Scientist: The target is acetylglutamate kinase from Eubacteriales, possibly just one domain of it, and the binder is a nanobody.

Target sequence: MEVFELAEQEGSDRLTYGQMNLINTLRKLWMELAMWRRAFLVSYAANFGDIELVADRLYQAPTNLGNVLEVFFGFQIARKVENLIREQIITGIQILTAEGQGDREAVDAGIVRLYRNGDQIAAYLAEINPYWSEEEWKRLLYEYYETTIREMVMVLAGRYADDIALYENLQDQALNIADYMAKGMIEFFKG

Starting nanobody: QVQLVESGGGLVQAGGSLRLSCVVSGSIPIVLRIGWYRQAPGKQRELVAAIYINGKIEYVDSVKGRFTISKDNAKKTVYLQMNSLKPEDTADYFCNLKLIFEPHEEVWGQGTQVTVSS

Modelled complex:
């Protein structure tokens, strides 16, 4: 009666196999986004030879999330979200490149664009699903963005103990984002 | 739209040198790889030299020590310095950018011919 029954008793609602699969899929996809972003950061800083292939894989990550969203919200909504997340990736690479070149103006401008992109994602997600709060999406995305920027700085500065600690935090933040996304989708299609 | 124009090709005797230039124009997004490729008569196009976004440089083995790729960001120009040229270096040489944005991944120039006589 332990783990399964504990989850079952927590609200008289059971997770269906479909709901469990959605949660697991979104956790995997948001973690993959964080992990491939980390791989790009490391390959950039270390001049490692796989950087083009890592970039290709990172660029593909929003497609799989879009495929999940398409099942629930249709092609138009899925493509819009996919594009907004792709812009997040591109902006992150722009910030990293500017940091590596010591271009402070480009870094500052990139950070402004990154948070503006987060505002757009939060607003759009809140528009399409009443169980998604714009304020909660902003809180989650801003926390994630701040951690990615700090991680970049620590890696480029050779502050590796600090960078690992930030990456641990980022992984938890990616899972929190995934869980919030799944929760709102479950609520929307349950009621 | 990004455009690439190569120049600097021509006829040169074996042992000679040429410097190829590739001028990049238009609005340039993030570039993952800057490359020079060549295609000899009857052969497939092959990578000659590349500069990646993290500064790593690669050469095909047959040109190592003889060719040098470089760039000048201010002039938006990519160079291929070709020294100690051999007849087997005879080919059309193409400049290539691999970009990161939808919908385009790669942009090619029209090429410039290098002919090395024995």
């Amino acid at each position: 009666m332990e783990v399964f029954e504990l989850a079952e008793q927590e609200g008289s609602d059971r997770l269906t196999y479909g709901q469990m699969n959605l949660i697991n899929t979104l956790r995997k996809l948001w973690m993959e986004l964080a992990m491939w972003r980390r791989a790009f950061l490391v390959s950039y800083a270390a001049n490692f030879g796989d950087i083009e292939l890592v970039a290709d894989r990172l660029y593909q990550a929003p497609t799989n999330l879009g495929n999940v969203l398409e099942v629930f919200f249709g092609f138009q909504i899925a493509r819009k979200v996919e594009n907004l997340i792709r812009e997040q990736i591109i902006t992150g690479i722009q910030i990293l490149t500017a940091e590596g070149q010591g271009d402070r103006e480009a870094v500052d401008a990139g950070i402004v664009r990154l948070y503006r992109n987060g505002d757009q994602i939060a607003a759009y997600l809140a528009e399409i699903n009443p169980y998604w709060s714009e304020e909660e999406w902003k809180r989650l995305l801003y926390e994630y963005y701040e951690t990615t920027i700090r991680e970049m700085v620590m890696v480029l500065a050779g502050r590796y103990a600090d960078d690992i600690a930030l990456y641990e935090n980022l992984q938890d933040q990616a899972l929190n984002i995934a869980d919030y996304m799944a929760k709102g989708m479950i609520e929307f299609f349950k009621g | 739209q990004v455009q690439l124009v190569e120049s600097g090709g021509g006829l040169v005797q074996a042992g000679g040198s040429l410097r190829l230039s590739c001028v990049v124009s238009g609005s340039i997004p993030i570039v993952l790889r800057i490359g020079w490729y060549r295609q000899a008569p009857g052969k497939q196009r092959e990578l000659v030299a590349a500069i990646y976004i993290n500064g790593k440089i690669e050469y095909v083995d047959s040109v190592k020590g003889r060719f040098t790729i470089s760039k000048d960001n201010a002039k938006k120009t990519v160079y291929l310095q070709m020294n100690s040229l051999k007849p087997e270096d005879t080919a059309d040489y193409f400049c290539n950018l691999k970009l990161i944005f939808e919908p385009h991944e790669e942009v090619w120039g029209q090429g410039t011919q290098v002919t090395v006589s024995s």

What is the site like?

Colleague: It is mostly helical. The target offers a hydrophobic surface including Phe40, Ile51, Ala55, Tyr59, Ile90 and Ile93, an acidic pair in Glu52 and Asp56, and a loop carrying Asn47 and Phe48. All structures and outcomes here come from computation, with nothing measured. Numbering runs sequentially along each chain, without an antibody scheme.

Scientist: Each mutant builds on the template, our best nanobody so far. What do L32I, Y52W, G55V and F101V do together?

Colleague: They are expected to hurt badly. In the template, Leu32 of CDR1 rests on the target's Ala55, and Tyr52 of CDR2 on its Glu52, while Gly55 and Phe101 only graze the surface. The mutant has no reliable pose, so I can't single out a cause.

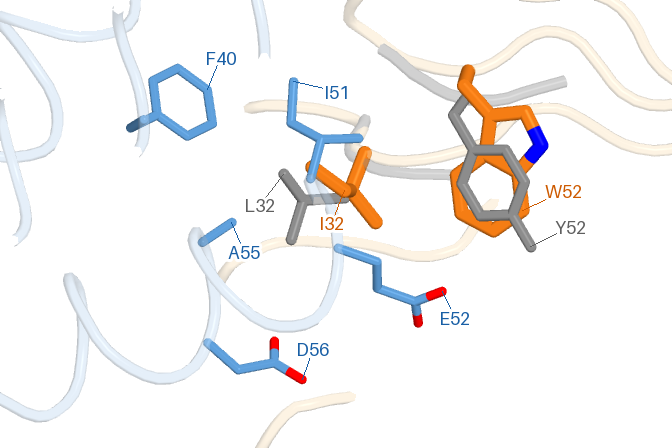
L32I and Y52W near the target's Glu52 and Ala55, with old side chains gray, new ones orange and target residues blue. The close-ups each come from a single predicted structure, whose polar contacts are dashed; the text follows the consensus of the predictions, so the two can differ.

Scientist: What about I53M, N54T and G55R in CDR2, with I100V in CDR3?

Colleague: Computed binding goes down sharply. The template's Ile53 lies against the target's Phe40 and Ile51, and its Asn54 hydrogen-bonds to the target backbone at Ser43 and Phe48. Changing neighboring residues may spoil that fit, but no trustworthy pose emerges to show it.

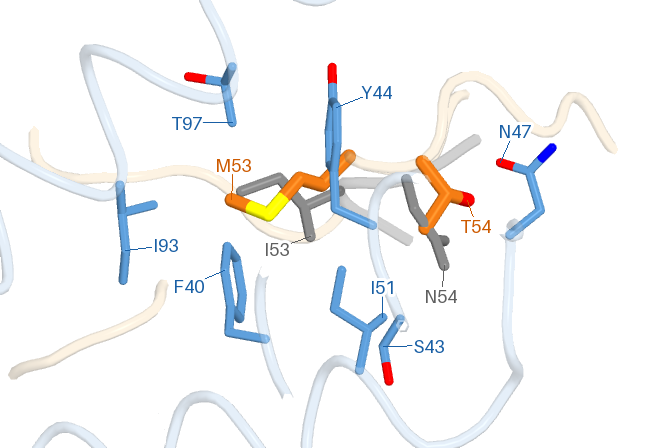
N54T and I53M beside the target's Phe40, Ser43, Asn47 and Ile51.

Scientist: And I100F alone?

Colleague: The predicted effect is neutral, so the template stays. The nanobody's Ile100 only brushes the target, whereas phenylalanine settles against target residues Ala55, Tyr59, Ile89, Ile90 and Ile93. A ring suits that hydrophobic patch, so the contacts don't explain the lack of gain.

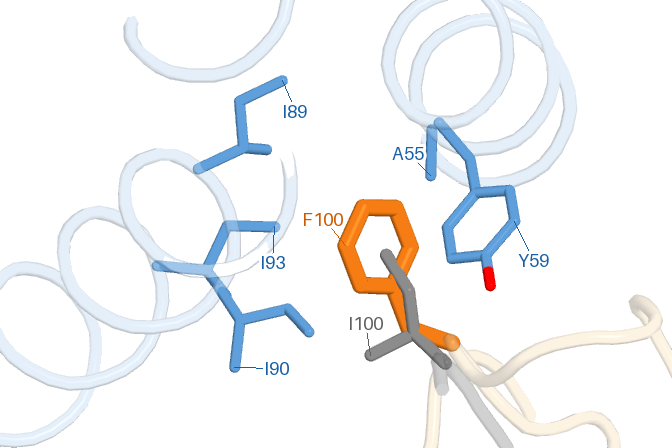
I100F with the target's Ala55, Tyr59, Ile89, Ile90 and Ile93.

Scientist: How does a mutant with L32T, R33K and N54L fare?

Colleague: The predicted effect is strongly negative, and its placement is uncertain. Threonine is more polar than the leucine facing the target's Ala55, and leucine can't make Asn54's side-chain hydrogen bonds. Lysine keeps the charge of the nanobody's Arg33, but may not reproduce its salt bridge to the target's Glu52. Any of these could matter.

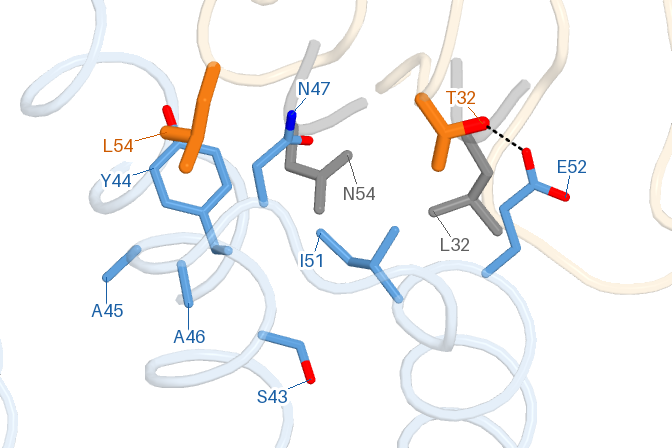
N54L and L32T near the target's Ser43, Tyr44, Asn47 and Glu52.

Scientist: What happens with F101H, in CDR3?

Colleague: It is expected to help, and this mutant becomes the template. Phenylalanine skims the target's Tyr59 and Ile90, and histidine skims only Tyr59. No new contact explains the gain, though a large hydrophobic group may be unnecessary at the interface's edge.

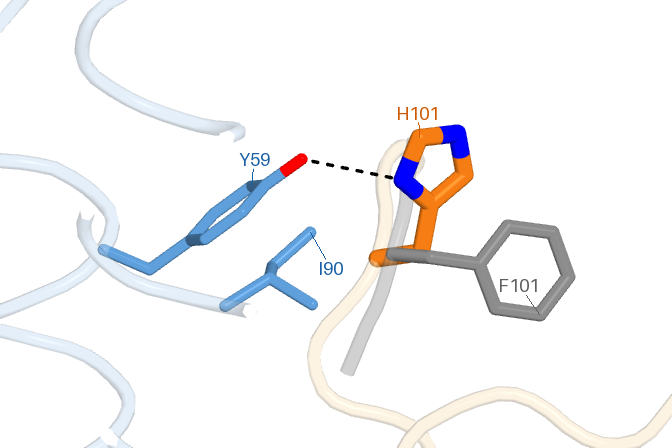
F101H alongside the target's Tyr59 and Ile90.

Scientist: Suppose we add I30Q, K98Y and H101M.

Colleague: Computed binding goes down a long way. The template's Ile30 covers the target's Ile90, Ile93 and Gln94, but glutamine keeps only Ile93. Its Lys98 forms salt bridges with the target's Glu52 and Asp56, while tyrosine offers packing and a hydrogen bond to Asp56. Met101 stays peripheral. Losing charge pairing and hydrophobic cover probably outweighs gains elsewhere, including a salt bridge from the nanobody's Glu102 to the target's Arg86.

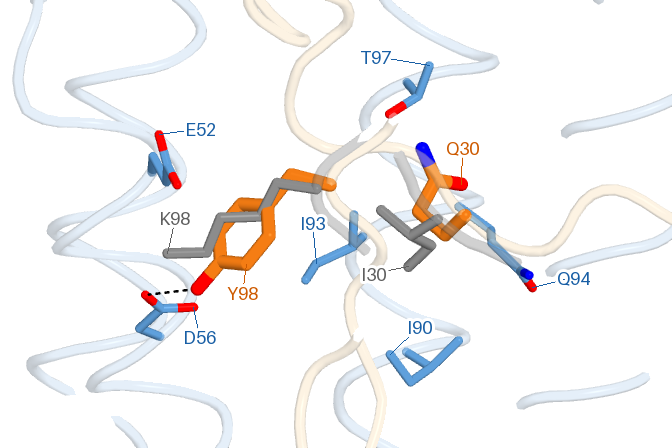
I30Q and K98Y with the target's Glu52, Asp56, Ile90 and Ile93.

Scientist: What about I30V, N54H, K98R and H104Q?

Colleague: The predicted effect is positive, and all four enter the template. Val30 retains the target's Ile90 and Ile93, and Arg98 preserves both salt bridges. His54 keeps the packing against the target's Tyr44, Asn47 and Ile51 and the hydrogen bond to Phe48's backbone, though not the one to Ser43. Position 104 makes no lasting contact either way. The chemistry is largely conserved, and no single mutation can take the credit.

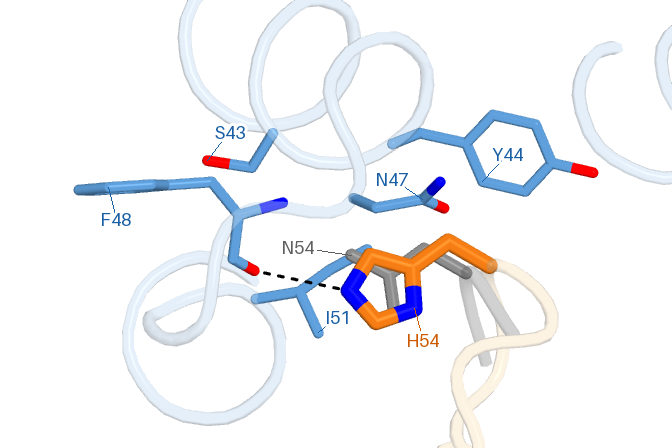
N54H beside the target's Ser43, Tyr44, Asn47, Phe48 and Ile51.

Scientist: And I28V, Y52L, I100F and Q104R?

Colleague: Computed binding holds level, so none is kept. Phe100 adds the target's Ile89 and Ile93 to the contacts of Ile100, but Leu52 largely lets go of the target's Glu52, and Val30 loses its Ile90. These may offset one another. Nanobody positions 28 and 104 remain without steady contacts.

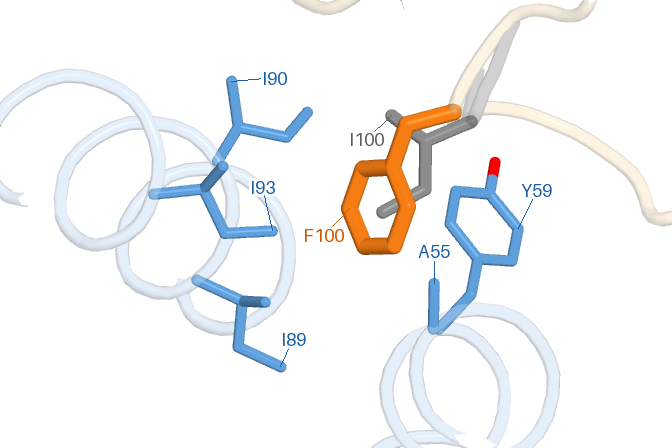
I100F among the target's Ala55, Tyr59, Ile89, Ile90 and Ile93.

Scientist: Does I100L change anything?

Colleague: It is expected neither to help nor to hurt. Leucine keeps the target's Ala55 and Tyr59 but gives up Ile90. This nanobody position seems to accept several hydrophobic shapes, and the template keeps isoleucine.

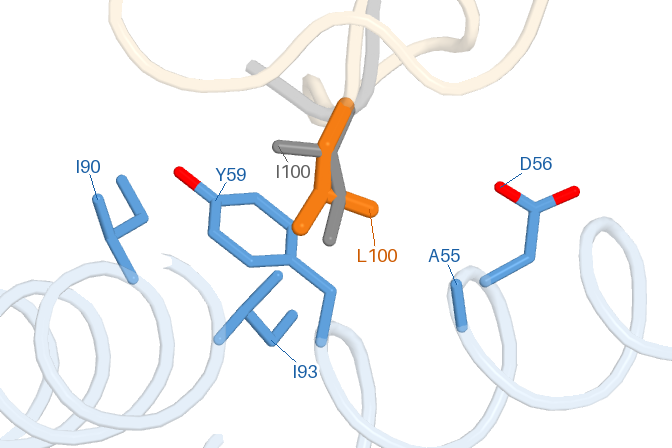
I100L near the target's Ala55, Tyr59 and Ile90.

Scientist: What if I100L comes with R33L, Y52A and R98F?

Colleague: That is expected to hurt severely, and no dependable pose is found. Both nanobody arginines that pair with the target's acids become uncharged, and alanine removes the ring lying on its Glu52. Since I100L is neutral alone, I suspect the other mutations, especially the lost charges.

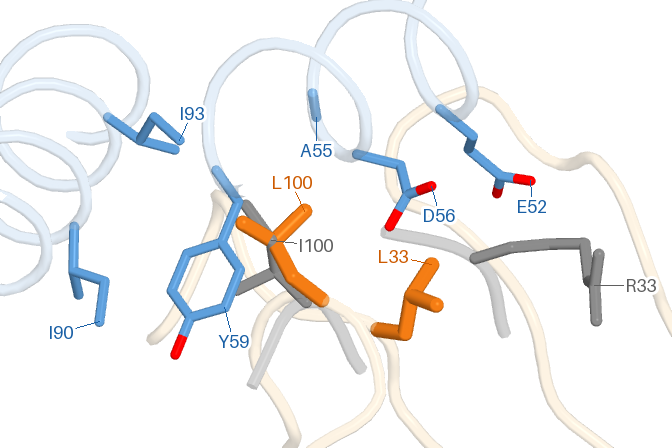
I100L and R33L with the target's Glu52, Ala55, Asp56 and Tyr59.

Scientist: How about P103G, in CDR3?

Colleague: Computed binding is essentially unchanged, and the template stands. Neither proline nor glycine holds a contact with the target, and any added loop flexibility appears to matter little.

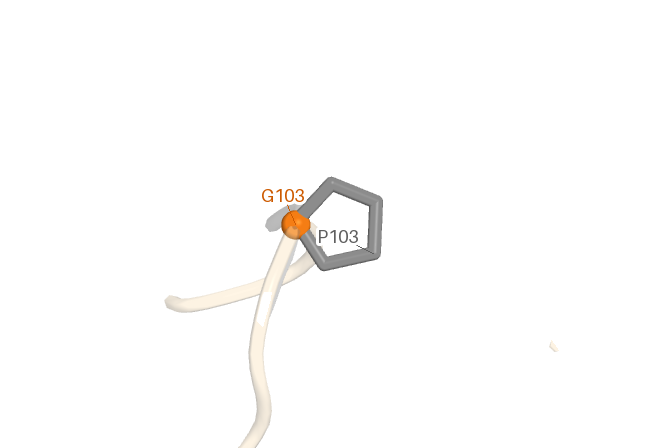
P103G, with no target residue near enough to draw.

Scientist: What comes of Y52S, K56N, R98Y and I100V?

Colleague: A large negative effect is predicted. Tyr98 lies against the target's Glu52 but forms neither of arginine's salt bridges. Ser52 loses contact, Val100 misses the target's Ala55, and Ile53 slips off its Phe40. Asn56 gains a hydrogen bond to the target's Asn47, evidently too little to compensate. Both mutants with tyrosine at 98 fare poorly, which suggests charge matters there, though each carries other mutations.

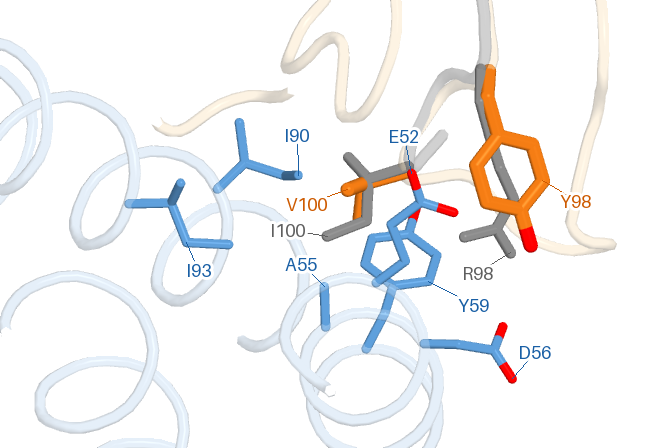
I100V and R98Y near the target's Glu52, Ala55, Asp56 and Tyr59.

Scientist: And Y52L by itself?

Colleague: The predicted effect is negligible, so tyrosine stays. Leucine only brushes the target's Glu52, where the ring rests firmly. That packing therefore looks dispensable, at least with leucine in its place.

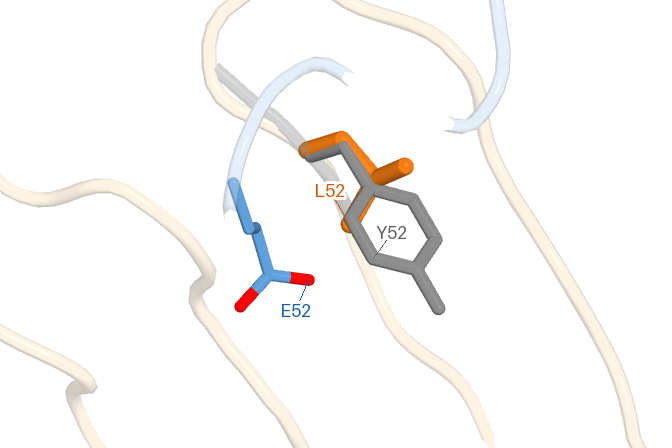
Y52L next to the target's Glu52.

Scientist: What do V30T, R33A, Y52M and R98G do?

Colleague: Computed binding goes down steeply, with no credible pose. Again both nanobody arginines disappear, removing the salt bridges to the target's Glu52 and Asp56. Threonine also adds a hydroxyl where valine meets the target's isoleucines, and methionine replaces the tyrosine ring, so the charges are only the likeliest explanation.

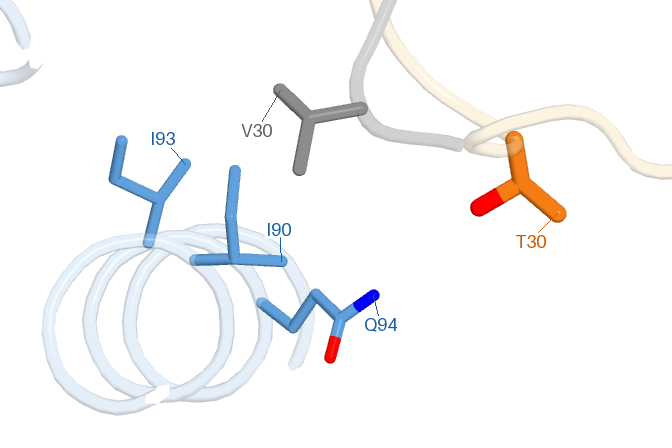
V30T, overlaid on the template's pose, near the target's Ile90, Ile93 and Gln94.

Scientist: What about P29D in CDR1, with I100F and H101G?

Colleague: Together they are expected to help, giving a new template. Pro29 has no stable contact, but Asp29 rests on the target's Ile90 and hydrogen-bonds through its own backbone to the target's Gln94. Phe100 extends to the target's Ile89 and Ile93, Gly101 remains marginal, and Val30 loses the target's Ile90. I100F alone was neutral in an earlier template, so the gain may come from the other mutations or the combination.

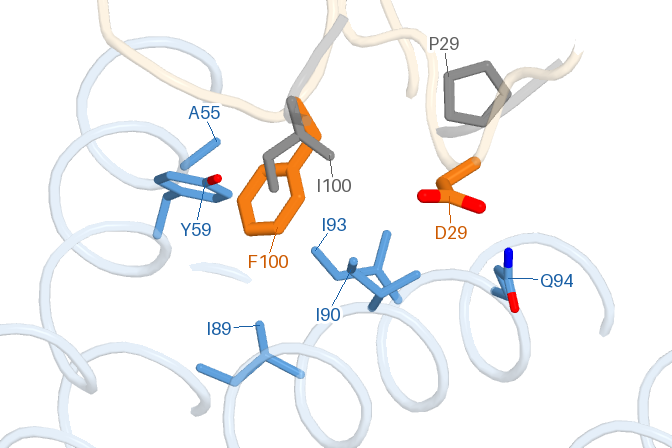
I100F and P29D with the target's Tyr59, Ile89, Ile90, Ile93 and Gln94.

Scientist: How does I53T fare?

Colleague: Its predicted effect is heavily negative. The template's Ile53 nestles among the target's Phe40, Ile51 and Thr97, while threonine reaches only Ile51. As this is the sole mutation, it is good evidence that the spot needs a sizable hydrophobic side chain.

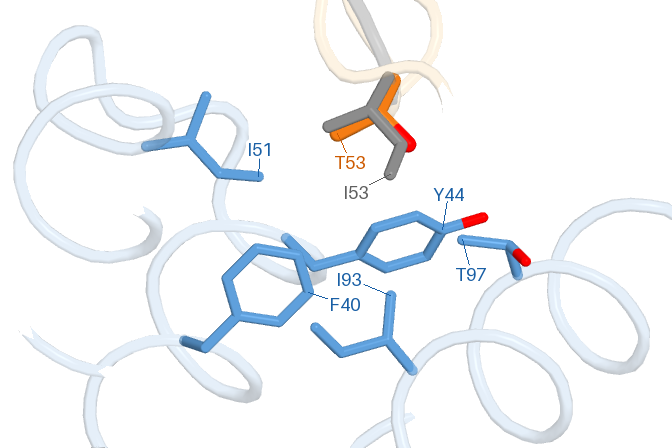
I53T among the target's Phe40, Ile51 and Thr97.

Scientist: And E102Y, in CDR3?

Colleague: Computed binding stays about level, and the mutation isn't kept. Glutamate hardly reaches the target's Tyr59, whereas tyrosine lies against both Tyr59 and Gln60. The added contact brings no evident benefit, perhaps because it is at the rim.

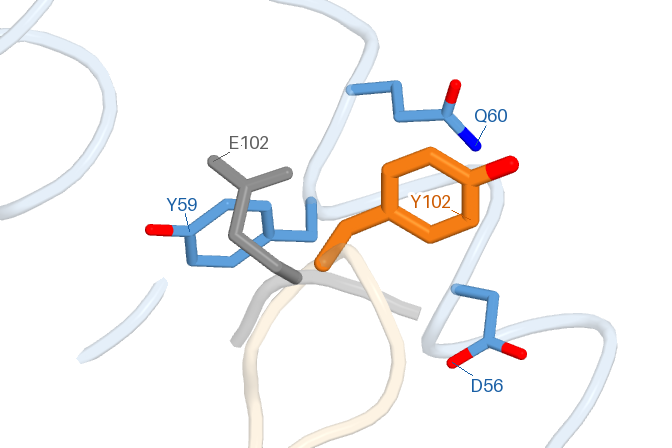
E102Y beside the target's Tyr59 and Gln60.

Scientist: What about D29A, L32F, Y52L and F100E?

Colleague: They are expected to hurt greatly, and the pose is unresolved. F100E would put a negative charge on the target's hydrophobic patch, near its Asp56, and L32F might crowd its Ala55. Those seem likelier causes than Y52L, which was neutral alone, though losing the nanobody's Asp29 could contribute.

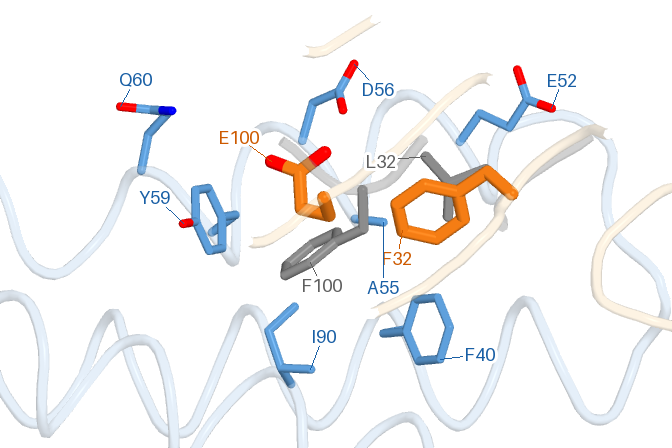
F100E and L32F near the target's Ala55, Asp56, Tyr59 and Ile90.

Scientist: Which design comes out best overall?

Colleague: The template carrying P29D, I30V, N54H, K98R, I100F, F101G and H104Q relative to the start. Its predicted binding is far better, and its interface is modelled with confidence.

Final nanobody: QVQLVESGGGLVQAGGSLRLSCVVSGSIDVVLRIGWYRQAPGKQRELVAAIYIHGKIEYVDSVKGRFTISKDNAKKTVYLQMNSLKPEDTADYFCNLRLFGEPQEEVWGQGTQVTVSS

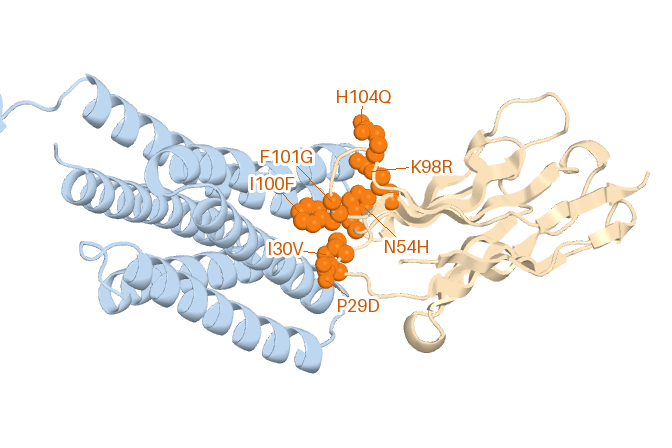
The final complex, with the target pale blue, the nanobody pale orange and side chains that differ from the start as orange spheres.

Scientist: So what does this target want from a binder?

Colleague: The predictions favor positive charges at nanobody positions 33 and 98, facing the target's Glu52 and Asp56, and isoleucine at 53, against its Phe40, Ile51 and Thr97. They favor hydrophobic residues at 30, 32 and 100 for the surface around the target's Ala55, Tyr59 and Ile93, with isoleucine, leucine or phenylalanine all acceptable at 100. Histidine or asparagine at 54 can hydrogen-bond to the target's loop, and Asp29 adds a backbone link to its Gln94. Nanobody positions 101 to 104 look more tolerant, as does leucine at 52.

The clearest thing to avoid is a small polar residue at 53. Removing the positive charges or putting an acid at 100 also looks unfavorable, though that evidence comes from combined mutations. Extra contact alone does not guarantee better predicted binding.